The nanobody covered a patch of the dinitrogenase iron-molybdenum cofactor biosynthesis domain-containing protein where an acidic loop, a short stretch of strand and one face of a helix came together. The surface was largely polar, with a leucine and a valine set among charged and amide side chains. All structures and outcomes described here were predicted by computation rather than measured, and they may not correspond to real binding.

Target sequence: MKIAVTAAGNDLDSQVDPRFGRCQQFIIIDSETNDIQVLKNPNAGLSGGAGVQTAQLLADKKIDVVLTGNVGPNAIRTLNAAGIKVYTGIQGTVGDSVNMFKEGKLTEASQPTVDSHFGMGRGGRGRNNKF

Starting nanobody sequence: QVKLEESGGGSVQTGGSLRLTCAASGRTASSYDMGWFRQAPGKEREFVSGIRRSGSILGYADSVKGRFTISRDNAKNTVDLQMNSLKPEDTAIYYCAAGRSVISPRKEEEYQYWGQGTQVTVSS

Residues were numbered sequentially along each chain, without an antibody numbering scheme. In the starting model, CDR2 of the binder faced the target loop: Arg52 lay against Leu12 and formed a salt bridge with Asp13, to which Ser54 and Ser56 were also hydrogen-bonded. CDR3 spanned the strand and helix. Its Ser101 bonded to target Asn34, Ile103 sat among target Leu12, Asn34, Val98 and Asn99, Ser104 bonded to target Asn99, and Glu110 reached target Asn34 and Lys102. Each design was compared with its parent sequence, the best one available at that point.

The first design carried Glu110Leu in CDR3, and predicted affinity fell sharply. The glutamate had accepted a hydrogen bond from target Asn34 and paired with the positive charge of target Lys102. Leucine could do neither, and the nanobody could no longer be placed reliably on the target. This suggested that the position needed a polar side chain, although it did not show which interaction mattered more. Glu110 was retained.

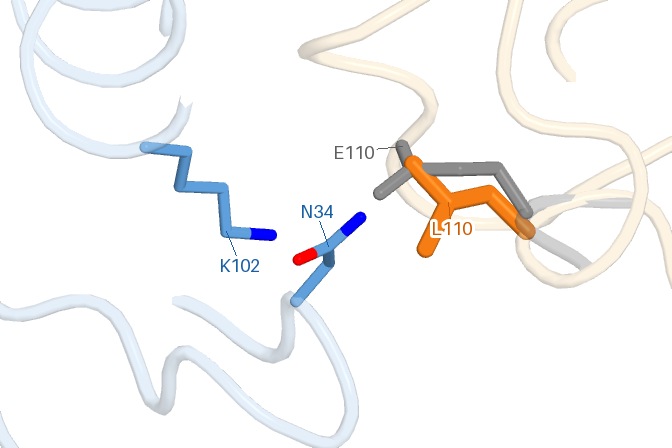
Glu110Leu overlaid on the parent pose near target Asn34 and Lys102, with the old side chain in gray, the new one in orange and target residues in blue. The close-ups each come from a single predicted structure, whose polar contacts are dashed; only those that persist from model to model count as bonds in the text.

Ser101Tyr and Ser104Asp, introduced together in CDR3, underperformed the parent sequence in silico by a wide margin. Ser101 had nestled against target Asn34, held by hydrogen bonds involving the backbone of each residue, while Ser104 had bonded to target Asn99. The variant had no dependable binding mode. A tyrosine ring may have been too bulky beside the strand, or aspartate may have been repelled by target Glu103, but the effects could not be separated. Neither substitution was kept.

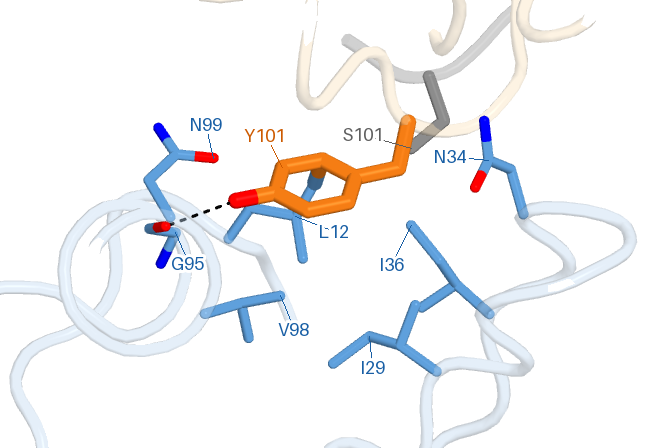
Ser101Tyr with surrounding target residues, including Leu12, Asn34, Ile36 and Val98.

With Ser54Lys in CDR2, predicted affinity was essentially unchanged. The serine had hydrogen-bonded to target Asp13. The lysine bonded to that residue through its backbone, lay along both loop aspartates and formed a salt bridge with target Asp11, while binder Arg52 gained close contact with target Asp13 and Gly95. Across the interface, however, binder Ile103 lost contact with Leu12, Ser104 lost its hydrogen bond to Asn99, and Glu110 lost its salt bridge to Lys102. Gains and losses appeared to cancel, and the parent sequence stayed as it was.

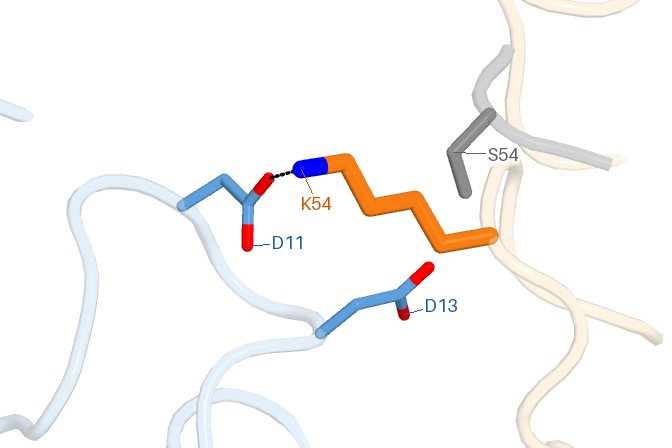
Ser54Lys beside target Asp11 and Asp13.

Val102Ser, in CDR3, caused a large fall in predicted affinity. The valine had only grazed target Leu12 and Asn34, yet no convincing complex was obtained with serine. Direct contacts did not explain so large an effect. One possibility was that the branched, nonpolar valine helped hold CDR3 in shape, and it remained in the sequence.

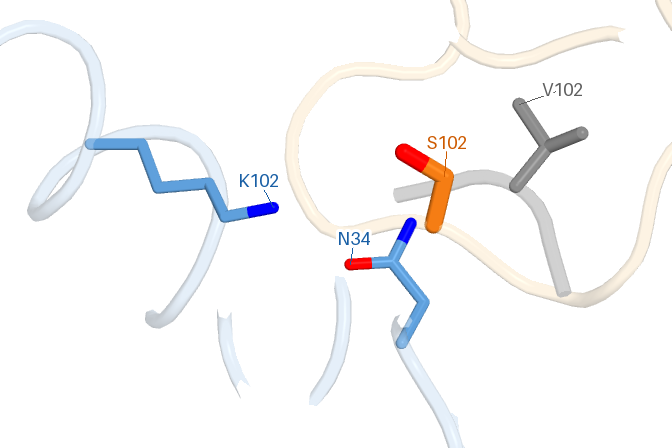
Val102Ser overlaid on the parent pose, with target Asn34 and Lys102.

The next design, Ser104Asn in CDR3, greatly underperformed in silico. The serine hydroxyl had bonded to Asn99 on the target helix. Although asparagine could also form hydrogen bonds, the placement of the variant was uncertain. Its larger amide may have been unable to find suitably oriented partners against the helix. The substitution was discarded.

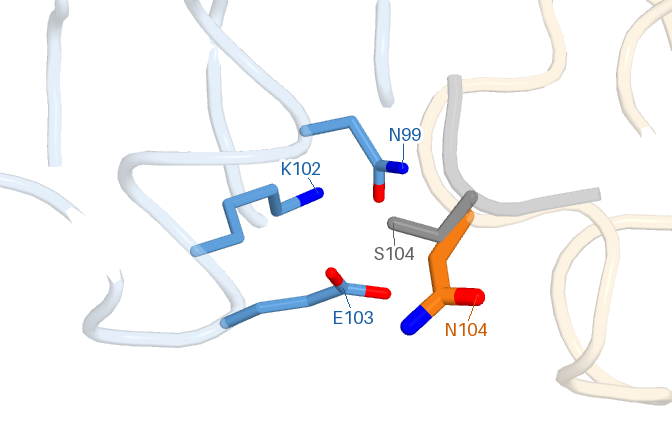
Ser104Asn facing target Asn99, Lys102 and Glu103.

Ser56His was made in CDR2, and predicted affinity rose. The serine's hydrogen bond to target Asp13 gave way to close contact between the histidine and the same residue. The imidazole ring plausibly offered a broader surface to the loop while remaining polar enough for its acidic surroundings. This design became the parent sequence.

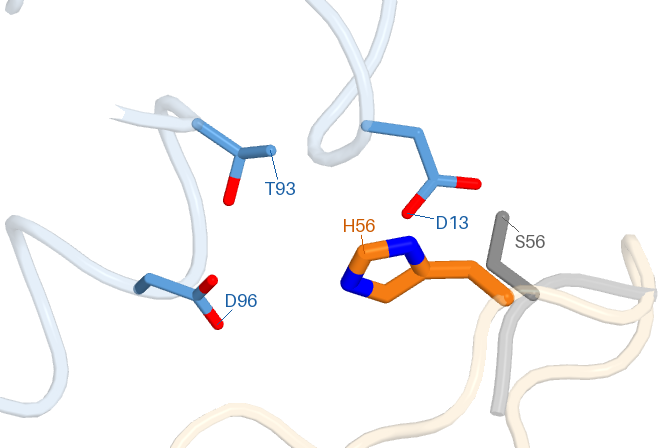
Ser56His with target Asp13, Thr93 and Asp96.

At the same position, His56Lys lowered predicted affinity steeply. The histidine had rested against target Asp13, whereas the lysine variant could not be modelled in a trustworthy orientation. A positive charge might have seemed well suited to the neighbourhood of target Asp13 and Asp96, but both serine and histidine did much better. Side-chain shape therefore seemed to matter more than charge here, with the long, flexible lysine a poor fit. His56 was kept.

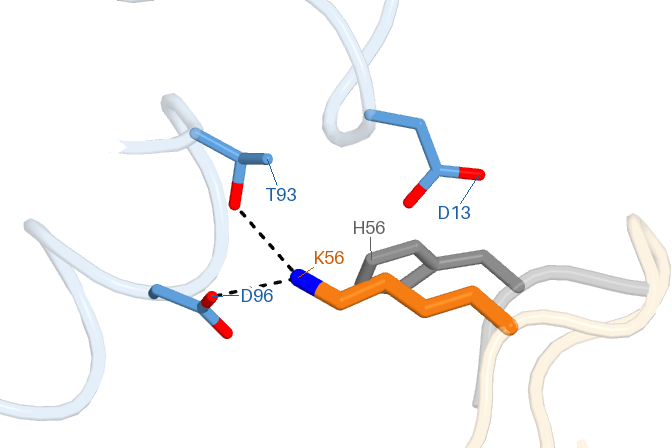
His56Lys with target Asp13, Thr93 and Asp96.

A design bearing Ser101Ile in CDR3 fell far short of the parent sequence in silico. Ser101 had been hydrogen-bonded to target Asn34, including its backbone, and with isoleucine no reliable interface emerged. The substitution removed the hydroxyl and put a branched hydrocarbon next to the main chain, which may have obstructed a close approach to the strand. That reading was also compatible with the earlier design containing Tyr101. Isoleucine was not carried forward.

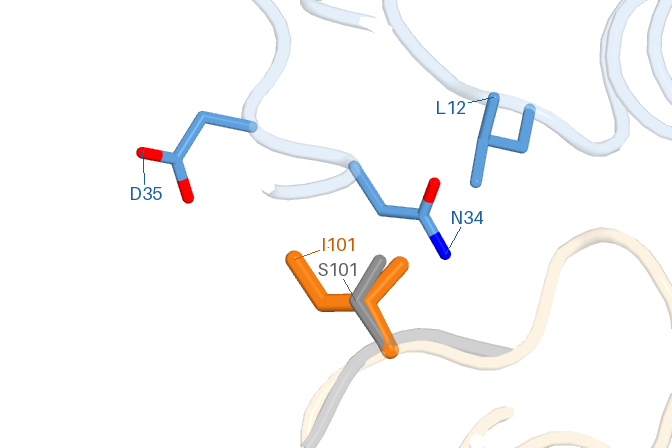
Ser101Ile overlaid on the parent pose, with target Leu12, Asn34 and Asp35.

After Pro105Asn in CDR3, predicted affinity fell. Proline and asparagine each made only glancing contact with target Asn99, so the interface offered no clear explanation. The proline ring restricted the backbone, and its removal may have left the loop less well organized. The parent sequence was unchanged.

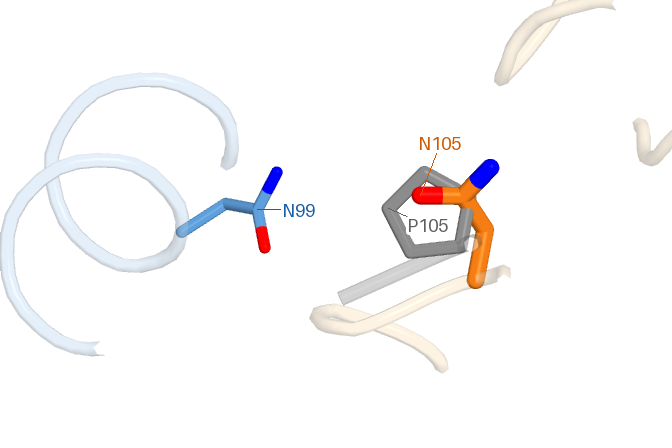
Pro105Asn near target Asn99.

The CDR3 pair Ile103Phe and Arg106Pro underperformed severely in silico. Ile103 had filled the space among target Leu12, Asn34, Val98 and Asn99, whereas Arg106 had merely brushed target Glu103. No credible bound arrangement was found for the variant. Phenylalanine may have overfilled the site, or proline may have distorted the loop, and the loss could not be assigned to either alone. Both were dropped.

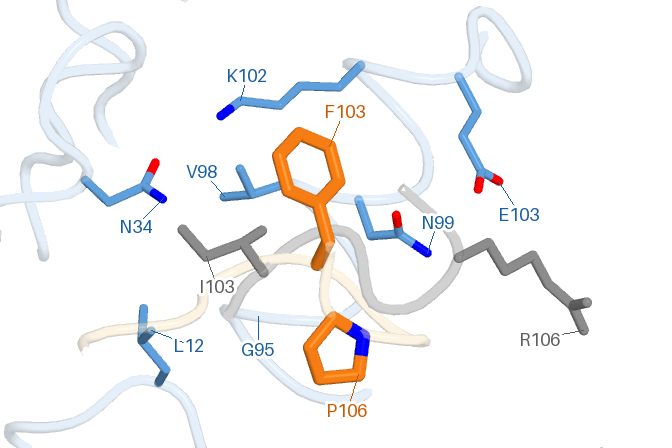
Ile103Phe and Arg106Pro with target residues including Leu12, Asn34, Val98, Asn99 and Glu103.

Ile103Ser, made on its own, produced a steep drop in predicted affinity. Isoleucine had touched the loop, strand and helix of the target at once, including the nonpolar side chains of Leu12 and Val98. With serine, the position of the nanobody became uncertain. A small polar residue probably left this space unfilled, which pointed to Ile103 as a hydrophobic anchor. The isoleucine stayed.

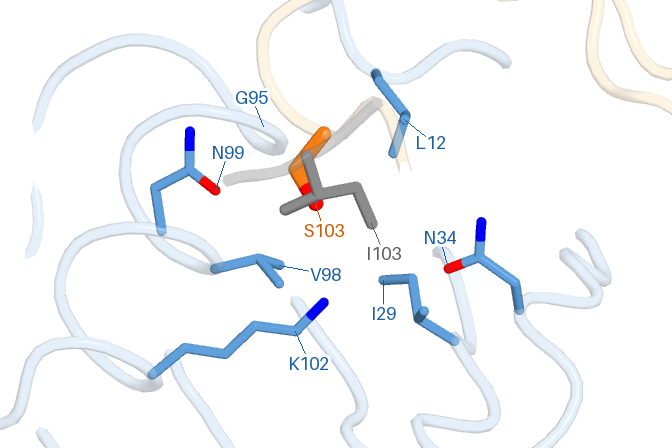
Ile103Ser with target residues including Leu12, Asn34, Val98 and Asn99.

Ser54Lys in CDR2 was then combined with Ser104Leu in CDR3, and the design outperformed the parent sequence in silico. In place of the serine's hydrogen bond to target Asp13, Lys54 lay against that residue and formed a salt bridge with target Asp11. Leu104 exchanged a hydrogen bond to target Asn99 for contact along Asn99, Lys102 and Glu103, whose methylene groups could accommodate a nonpolar neighbour. Elsewhere in the binder, Arg52 gained contact with Asp13, and Ile103 gained a backbone hydrogen bond to Asn99 but drew away from Leu12. His56 lost its contact with Asp13, and Glu110 its salt bridge with Lys102.

Because Ser54Lys alone had been neutral, the gain probably depended on Leu104 or on the combination, though that earlier design had lacked His56. Both substitutions entered the parent sequence.

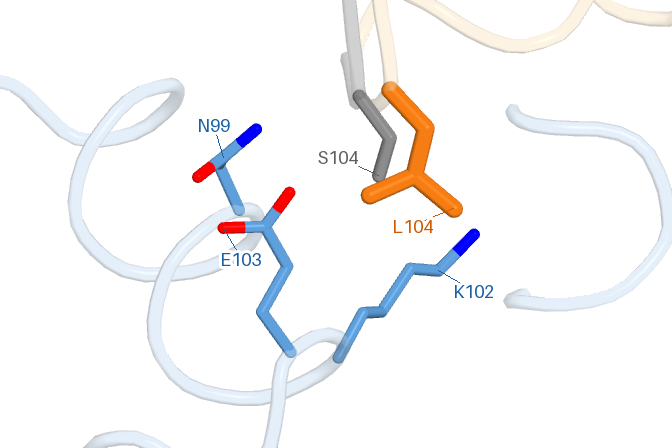
Ser104Leu facing target Asn99, Lys102 and Glu103.

Ser101Asn, in CDR3, raised predicted affinity. Asparagine preserved the serine's close contact and backbone-mediated hydrogen bonds with target Asn34, and it also reached target Leu12. Unlike isoleucine or tyrosine, it was both compact and polar, which may have let it cover more surface without disturbing the bonds to the strand. It was adopted into the parent sequence.

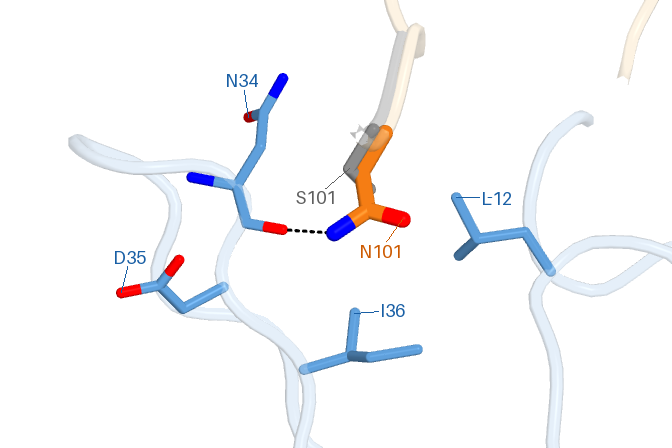
Ser101Asn with target Leu12, Asn34, Asp35 and Ile36.

With Arg100Gly in CDR3, the design underperformed heavily in silico. In the parent model, the arginine had formed a salt bridge with Asp35 on the target strand, and the glycine variant yielded no well-defined complex. Loss of the charge pair was a likely cause, although added backbone flexibility may also have contributed. Arg100 was retained.

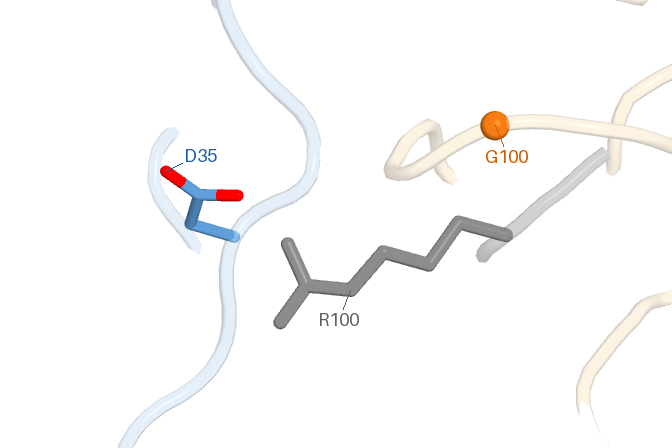
Arg100Gly overlaid on the parent pose, with target Asp35.

Leu104Gly, also in CDR3, reduced predicted affinity. The leucine had leaned against target Lys102 and Glu103, whereas glycine scarcely reached Asn99, and the backbone hydrogen bond from binder Ile103 to Asn99 disappeared. This supported a contribution from the leucine itself, perhaps through both covering the helix and steadying its neighbour. Leu104 was kept.

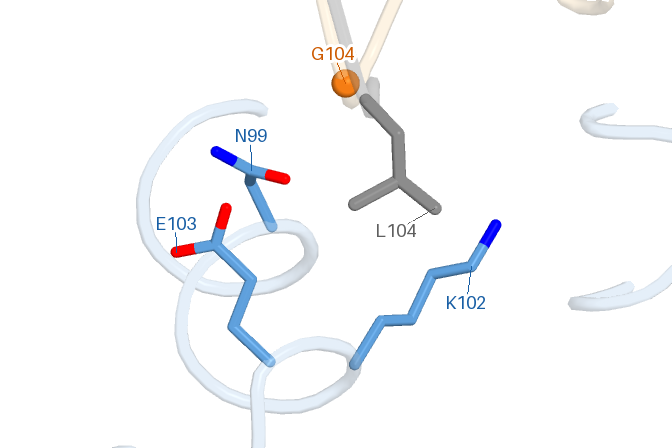
Leu104Gly facing target Asn99, Lys102 and Glu103.

The best design overall carried Ser54Lys, Ser56His, Ser101Asn and Ser104Leu. It far outperformed the starting nanobody in silico, and its interface was predicted with moderate confidence.

Final nanobody sequence: QVKLEESGGGSVQTGGSLRLTCAASGRTASSYDMGWFRQAPGKEREFVSGIRRKGHILGYADSVKGRFTISRDNAKNTVDLQMNSLKPEDTAIYYCAAGRNVILPRKEEEYQYWGQGTQVTVSS

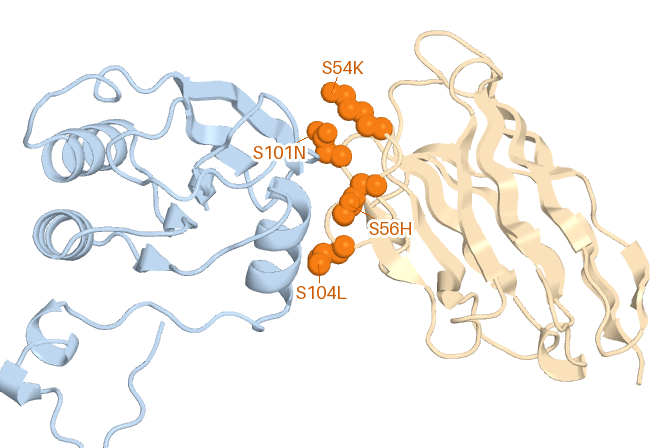
The whole final complex, with the target in pale blue, the binder in pale orange and the side chains that differ from the start as orange spheres.

Taken together, the predictions favored a CDR3 with aliphatic side chains toward the target helix and polar ones toward the strand. Binder Ile103 occupied the space beside target Leu12 and Val98, and Leu104 covered target Lys102 and Glu103. Along the strand, the preferred residues were Arg100 opposite target Asp35, a compact hydrogen-bonding residue at 101 (asparagine over serine) against target Asn34, and Glu110, whose hydrogen bond to Asn34 persisted while its salt bridge appeared dispensable. In CDR2, Arg52 and Lys54 paired with target Asp13 and Asp11, respectively, although Arg52 was never varied and Lys54 brought no gain alone. Histidine was favored at 56, where in the final model it bonded to target Asp96.

The predictions disfavored lysine at binder position 56, glycine at 100, isoleucine at 101, serine at 103, asparagine or glycine at 104 and leucine at 110. They also favored keeping Val102 and Pro105, which made little contact with the target but may have shaped the loop that carried most of the interface.